# Side-chain replacements in a minibinder against small nuclear ribonucleoprotein E

Target sequence: MSSKVQRIMVQPITLIFRYLQQRSPVQIWLYEQLDTRIEGQIIGFDEFMNLVLDNAAEVNTKKGTRKEVGRILLKGDNITLIQSASGSMS

Starting 65-residue minibinder: PSRREIFREQVRDALREILRERGLDSEENFRKLDEALKEEFERNPDGFFEPMSFIERLLSLIRSQ

The predicted pose of the binder on its target:
């Protein structure tokens, strides 16, 4: 059933802790909103992958604009992808 | 086990790993972690877990004793 590699790859909470330890912002891609991404620091989460982001900004990649939105809640259902805003995670 | 129970176990395991990475993985410190998590989950049984504020409190408890 489980190998440590398999469990790490399918346990998103572990990945969230890794992003928090990096202390760098994440970039979050939104379901069915290809032109809009959210950047910010994850400061909290629950078992449904709802995220609380601090110092968040809404980035429109088509217009090239950025709007600071402060502290927000992102519902897990709307999240397609989470990645480090600094370009890599190790 | 419920989704919430699995979540709590995953949080505990990730925090144990953070303690190991910092060289704070003594039996006493794991006991302090378990007690602090129990209190946190009793205080906030269904809400968001906020790792950085919790870690700051935990490290303070470890250093104060």
């Amino acid at each position: 059933m489980s190998s440590k590699v398999q469990r790490i790859m399918v346990q998103p909470i572990t990945l969230i802790f890794r992003y928090l330890q990096q202390r760098s912002p994440v970039q979050i891609w939104l379901y069915e909103q290809l032109d809009t991404r959210i950047e910010g620091q994850i400061i909290g989460f629950d078992e449904f992958m709802n995220l609380v982001l601090d110092n968040a900004a809404e980035v429109n990649t088509k217009k090239g604009t950025r709007k600071e939105v402060g502290r927000i809640l992102l519902k897990g259902d709307n999240i397609t992808l989470i990645q480090s805003a600094s370009g890599s995670m190790s | 086990p419920s989704r919430r129970e699995i979540f709590r176990e995953q949080v505990r395991d990730a925090l144990r790993e953070i303690l190991r990475e910092r060289g704070l993985d003594s039996e006493e410190n794991f006991r302090k972690l378990d007690e602090a998590l129990k209190e946190e989950f009793e205080r906030n049984p269904d809400g968001f877990f906020e790792p950085m504020s919790f870690i700051e409190r935990l490290l303070s408890l470890i250093r104060s004793q």

The site on small nuclear ribonucleoprotein E comprised a largely hydrophobic helical face (Ile13, Phe17, Leu20), neighboring strands (Ile43 to Asp46, Asn50, Val52, Leu73) and a loop bearing Glu47 and Phe48. The binder engaged it through helix 1, helix 3 and the loop preceding helix 3.

All structures and outcomes described here are computational predictions, untested by experiment. Each variant was built from, and compared with, the best design so far, termed the reference. Replacements always refer to the binder.

## Ile18 to Val and Glu21 to Gln

This pair left the prediction essentially unchanged and was not retained. In helix 1, Ile18 had rested against target Phe17 and Gln21, and Glu21 had hydrogen-bonded to the latter. Both new side chains only grazed the target, suggesting that the original contacts were dispensable.

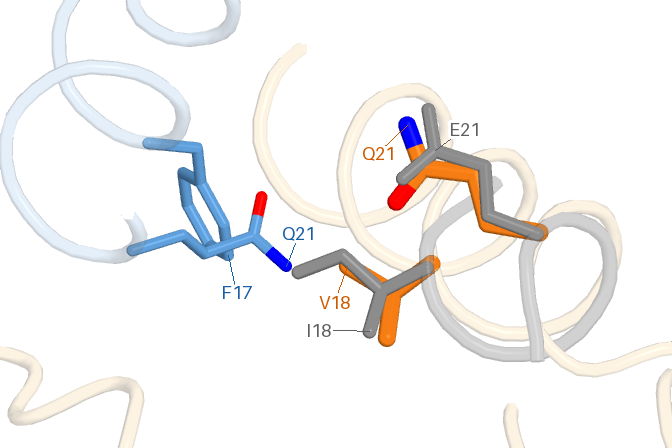
Ile18 to Val and Glu21 to Gln beside target Phe17 and Gln21, with old side chains gray, new ones orange and target residues blue. In every panel, a dashed line is a polar contact in that particular model; the discussion ignores those that don't recur across predictions.

## Arg4 to Ser and Phe7 to Arg

The variant came out far behind in the prediction and could not be placed reliably. In helix 1, Arg4 had formed a salt bridge with target Glu47, while Phe7 lay against target Ile13, Phe45, Asp46 and Glu47. Serine cannot supply that charge, and arginine probably suits the partly nonpolar patch poorly.

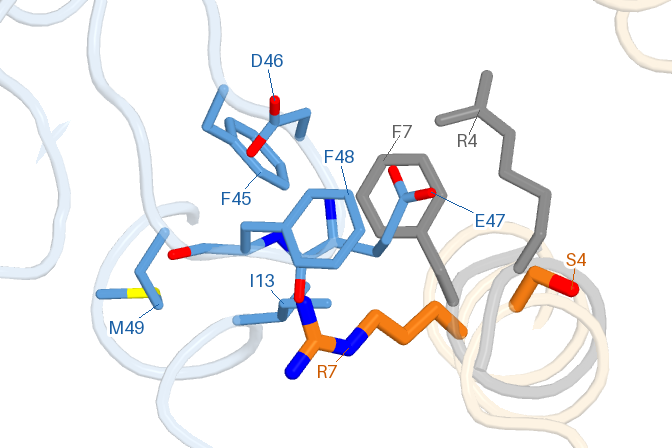
Arg4 to Ser and Phe7 to Arg, overlaid on the reference pose, near target Ile13, Phe45 and Glu47.

## Phe48 to Ile and Glu50 to Tyr

These loop replacements were computed to be favorable, and the variant became the reference. Ile48 kept contact with target Phe45, Asp46 and Val52, giving up Leu73 but reaching Gly44. Whereas Glu50 had only brushed the strands, Tyr50 covered target Ile43, Gly44 and Val52, plausibly burying more nonpolar surface. Binder Glu56 also gained a salt bridge to target Arg23. Neither replacement can be credited separately.

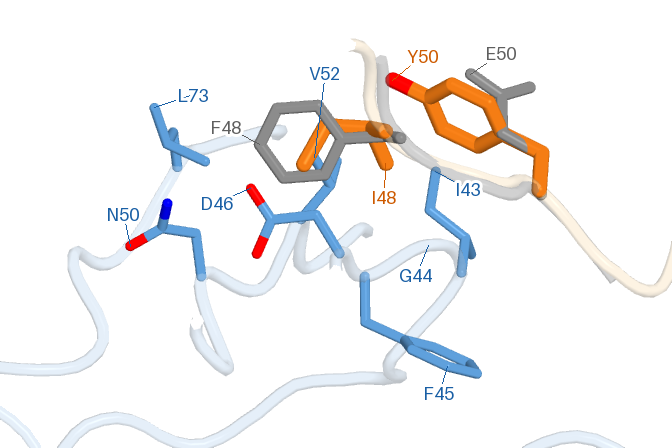
Phe48 to Ile and Glu50 to Tyr against target Ile43, Gly44, Phe45 and Val52.

## Arg4 to Lys and Phe49 to Tyr

A large predicted loss followed these conservative replacements. Lys4 preserved the salt bridge to target Glu47, though without arginine's packing, and Tyr49 preserved the loop's backbone hydrogen bond to target Phe45. Such small contact changes do not explain the size of the loss.

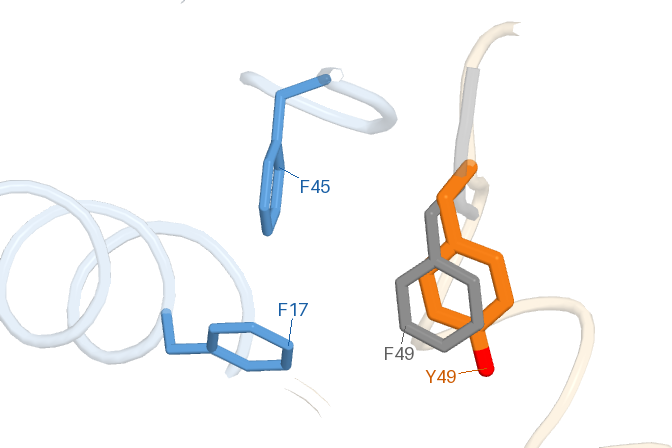
Phe49 to Tyr near target Phe17 and Phe45.

## Asp13 to Glu, Ala14 to Ile and Asp46 to Asn

This variant came out ahead in the prediction, and all three replacements were carried forward. In helix 1, Ala14 had touched only target Phe17, whereas Ile14 also reached target Ile13. Binder positions 13 and 46 made no persistent contact, so fuller hydrophobic packing is a likely, though unisolated, cause. Binder Glu56 lost its salt bridge.

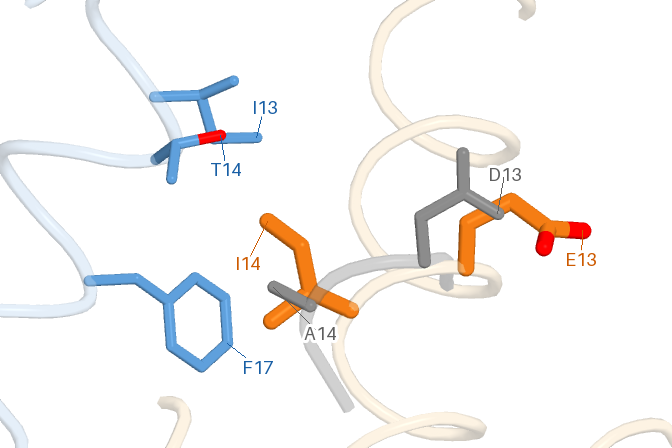
Ala14 to Ile and Asp13 to Glu beside target Ile13, Thr14 and Phe17.

## Phe7 to Met, Gln10 to Trp and Leu15 to Phe

Together, these helix 1 replacements were computed to be unfavorable. Met7 and Phe15 kept their predecessors' partners, but Trp10 lacked the hydrogen bond from Gln10 to target Gln11. Binder Ile14 and Ile48 also lost target Ile13 and Asn50, respectively, although binder Phe49 gained packing against target Phe45. The added bulk may have disturbed the surrounding fit.

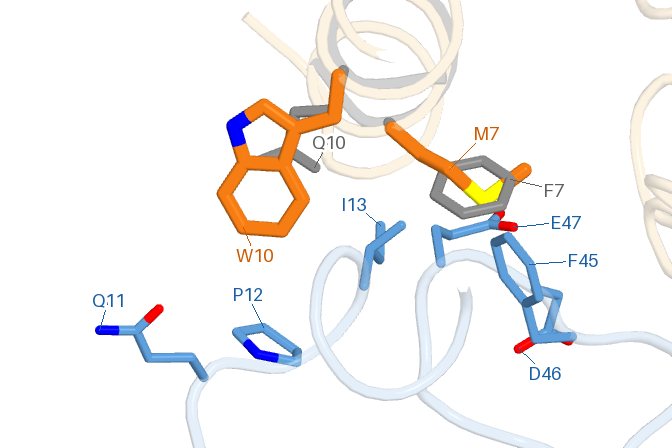
Phe7 to Met and Gln10 to Trp near target Gln11, Ile13 and Phe45.

## Ile14 to Trp and Ile48 to Phe

The prediction put this variant far behind. Trp14 exchanged target Ile13 for packing and a hydrogen bond with target Gln21, while binder Phe48 exchanged target Gly44 for Leu73. The binder shifted, perhaps to accommodate the larger rings, so that its Ile18 and Pro51 left target Phe17 and its Arg4 no longer lay against target Glu47.

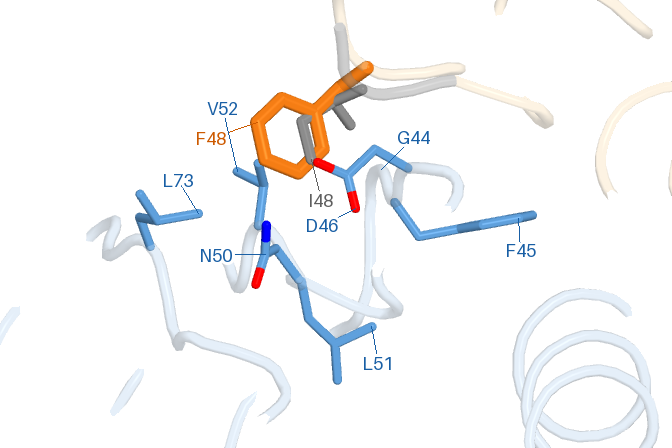
Ile48 to Phe among target Gly44, Phe45, Val52 and Leu73.

## Arg8 to Glu, Ile14 to Leu and Ala36 to Leu

The computed effect was neutral, and the reference stood. Leu14 held target Phe17 but not Ile13, while binder positions 8 and 36 had no stable target partners. An aliphatic side chain of isoleucine's size thus appeared adequate at position 14.

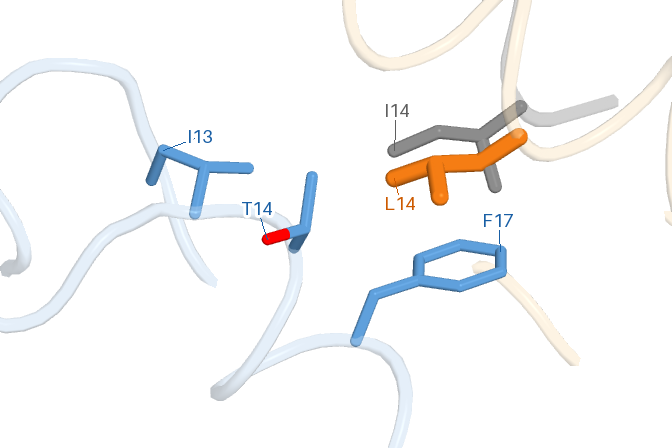
Ile14 to Leu beside target Ile13, Thr14 and Phe17.

## Ile14 to Val and Ile48 to Phe

This combination was computed to be strongly unfavorable. The smaller Val14 touched target Thr14 and Phe17 but missed Ile13. Binder Phe48 again traded target Gly44 for Leu73, and binder Arg4 again lost its packing against target Glu47. The recurrence suggested that isoleucine fitted position 48 better, although position 14 had changed both times.

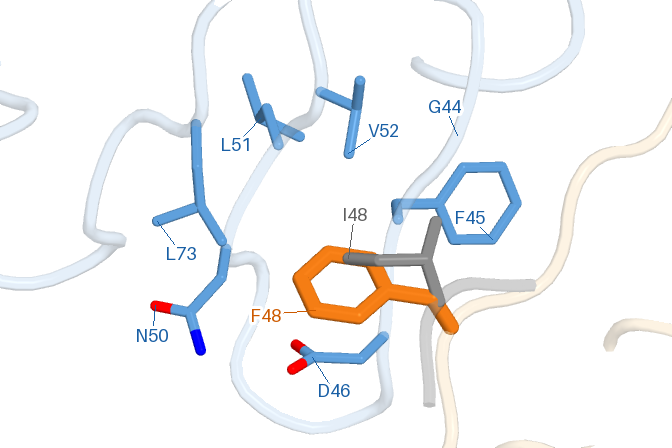
Ile48 to Phe against target Gly44, Asp46, Val52 and Leu73.

## Arg3 to His and Phe7 to Val

The result was a large predicted loss, with no dependable binding arrangement. Arg3, in helix 1, had lain across target Glu47 and Phe48 and hydrogen-bonded to the Glu47 backbone. Histidine may lack the necessary reach, and valine probably fills little of the space left by Phe7.

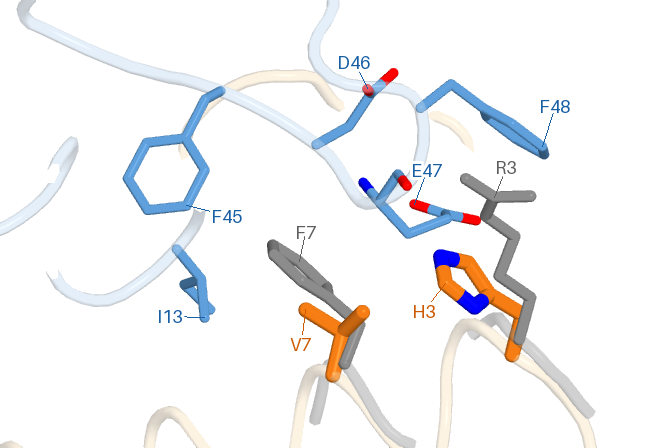
Arg3 to His and Phe7 to Val, overlaid on the reference pose, near target Ile13, Glu47 and Phe48.

## Arg3 to Ile, Arg4 to Phe and Ile14 to Phe

This variant fell far behind in the prediction, and its placement was uncertain. Nonpolar side chains could not reproduce the arginines' hydrogen bond and salt bridge to target Glu47. Binder Phe14 may also have crowded target Ile13 and Phe17.

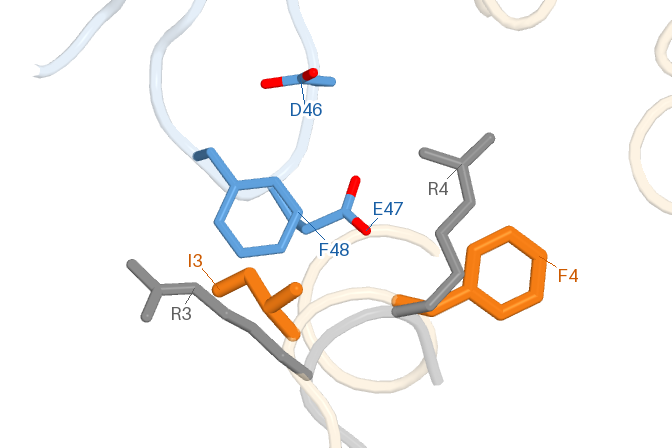
Arg3 to Ile and Arg4 to Phe, overlaid on the reference pose, near target Asp46, Glu47 and Phe48.

## Ile18 to Val and Arg57 to Lys

A predicted gain made this variant the reference. Val18 kept target Phe17 while releasing Gln21, and binder Ile55 in helix 3 now also met Phe17. Position 57 had no lasting target contact before or after. Packing around Phe17 may have improved, but Val18 had been neutral alongside Glu21 to Gln in an earlier background, so its own contribution remained unclear.

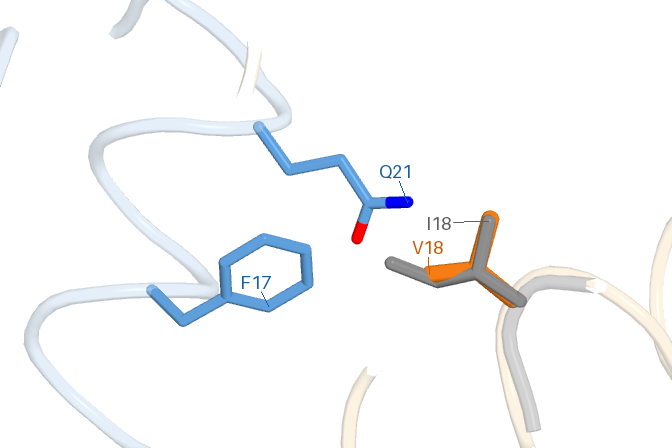
Ile18 to Val beside target Phe17 and Gln21.

## Glu9 to Lys and Ile14 to Val

These replacements came out behind in the prediction. Binder position 9 stayed clear of the target, and Val14 retained target Phe17 but lost Ile13. Because leucine had lost the same contact without evident cost, valine's smaller volume seemed the better explanation, although the charge reversal could have contributed.

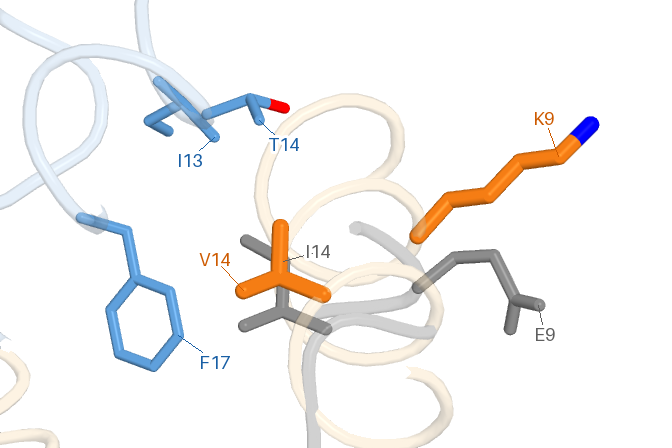
Ile14 to Val and Glu9 to Lys with target Ile13, Thr14 and Phe17.

## Arg4 to Lys, Ile48 to Arg and Tyr50 to Val

The set was computed to be highly unfavorable and yielded no trustworthy pose. Arg48 introduced a charge where isoleucine had met target Phe45 and Val52, and Val50 removed the ring covering target Ile43. Both plausibly weakened packing on the strands, while Lys4 had already featured in a large predicted loss.

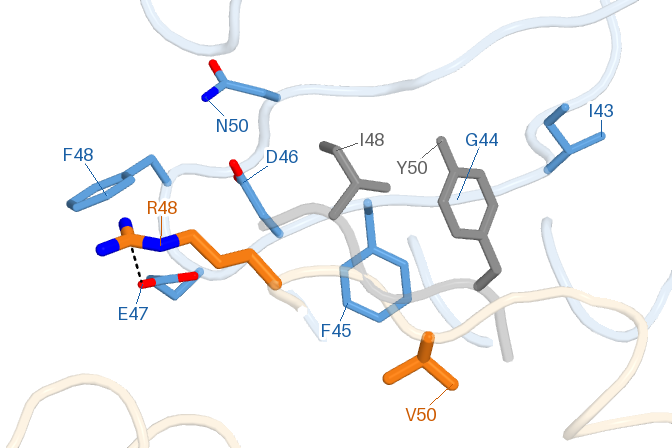
Ile48 to Arg and Tyr50 to Val near target Ile43, Gly44, Phe45 and Asp46.

## Tyr50 to Phe and Leu61 to Glu

The variant was level with the reference in the prediction and was not adopted. Phe50 covered target Ile43, Gly44 and Val52 as tyrosine had, implying that the hydroxyl mattered little. Position 61 in helix 3 made no regular target contact.

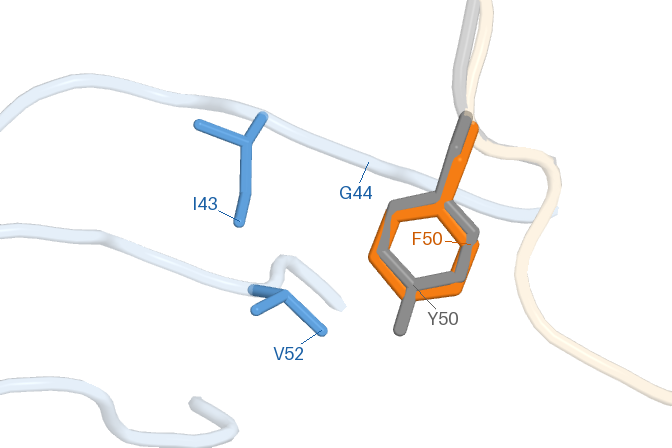
Tyr50 to Phe against target Ile43, Gly44 and Val52.

## Phe7 to Asn and Phe49 to Thr

A large predicted loss accompanied this pair, and the binder's position was unresolved. The small, polar Asn7 probably could not replace a ring against target Ile13 and Phe45. Binder Phe49 had bonded to target Phe45 through its backbone, but its side chain may have helped shape the loop.

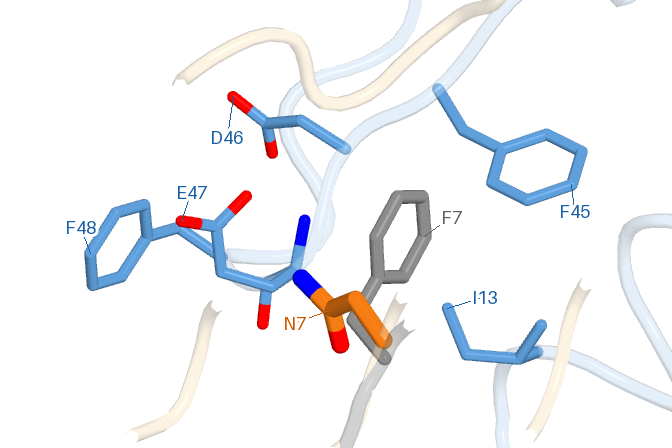
Phe7 to Asn, overlaid on the reference pose, near target Ile13, Phe45 and Glu47.

## Gly47 to Ile, Ile48 to Trp and Tyr50 to Leu

These loop replacements came out far behind in the prediction, leaving no well-defined complex. Gly47 had only skimmed target Asp46, but may have allowed a backbone conformation difficult for isoleucine. Trp48 was possibly too large for the surface around target Gly44 and Val52, and Leu50 lacked tyrosine's flat face.

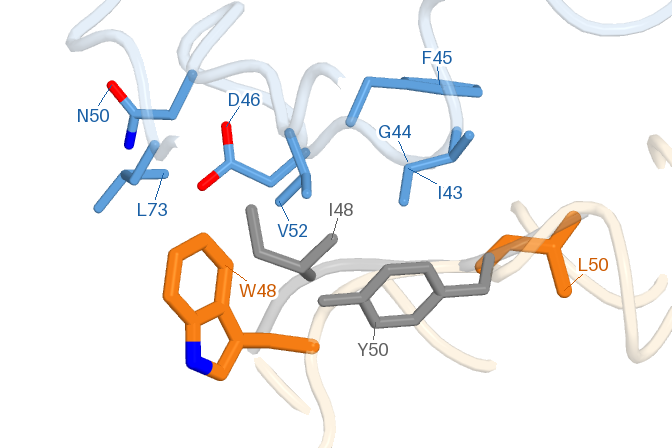
Ile48 to Trp and Tyr50 to Leu near target Ile43, Gly44, Val52 and Leu73.

## The final design and the target's preferences

The best design came out far ahead of the start in the prediction, with a confidently modelled interface. It carried Glu13, Ile14, Val18, Asn46, Ile48, Tyr50 and Lys57.

Final sequence: PSRREIFREQVREILREVLRERGLDSEENFRKLDEALKEEFERNPNGIFYPMSFIEKLLSLIRSQ

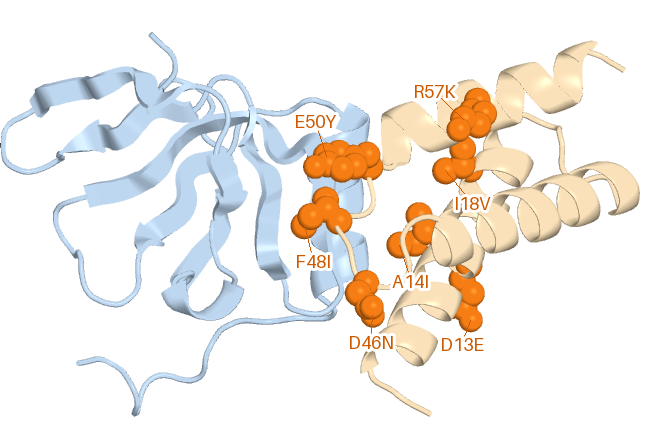
The final complex, with the target pale blue, the binder pale orange and side chains differing from the start as orange spheres.

The predictions favored a hydrophobic interface with a charged edge, although replacements were always made in groups, so individual preferences are inferred. At the edge, they favored arginines at binder positions 3 and 4 against target Glu47, with Phe7 beside target Ile13 and Phe45. Target Phe17 was best served by isoleucine or leucine at binder position 14, supported by Val18, Pro51 and Ile55, while binder Pro51 and Met52 covered target Leu20. On the target strands, the preferred binder loop offered Ile48, Phe49 with its backbone hydrogen bond, and tyrosine or phenylalanine at position 50.

The predictions disfavored variants that replaced binder Arg3, Arg4, Phe7 or Phe49, even conservatively, that put valine or an aromatic ring at position 14, or that placed a bulky or charged side chain at position 48.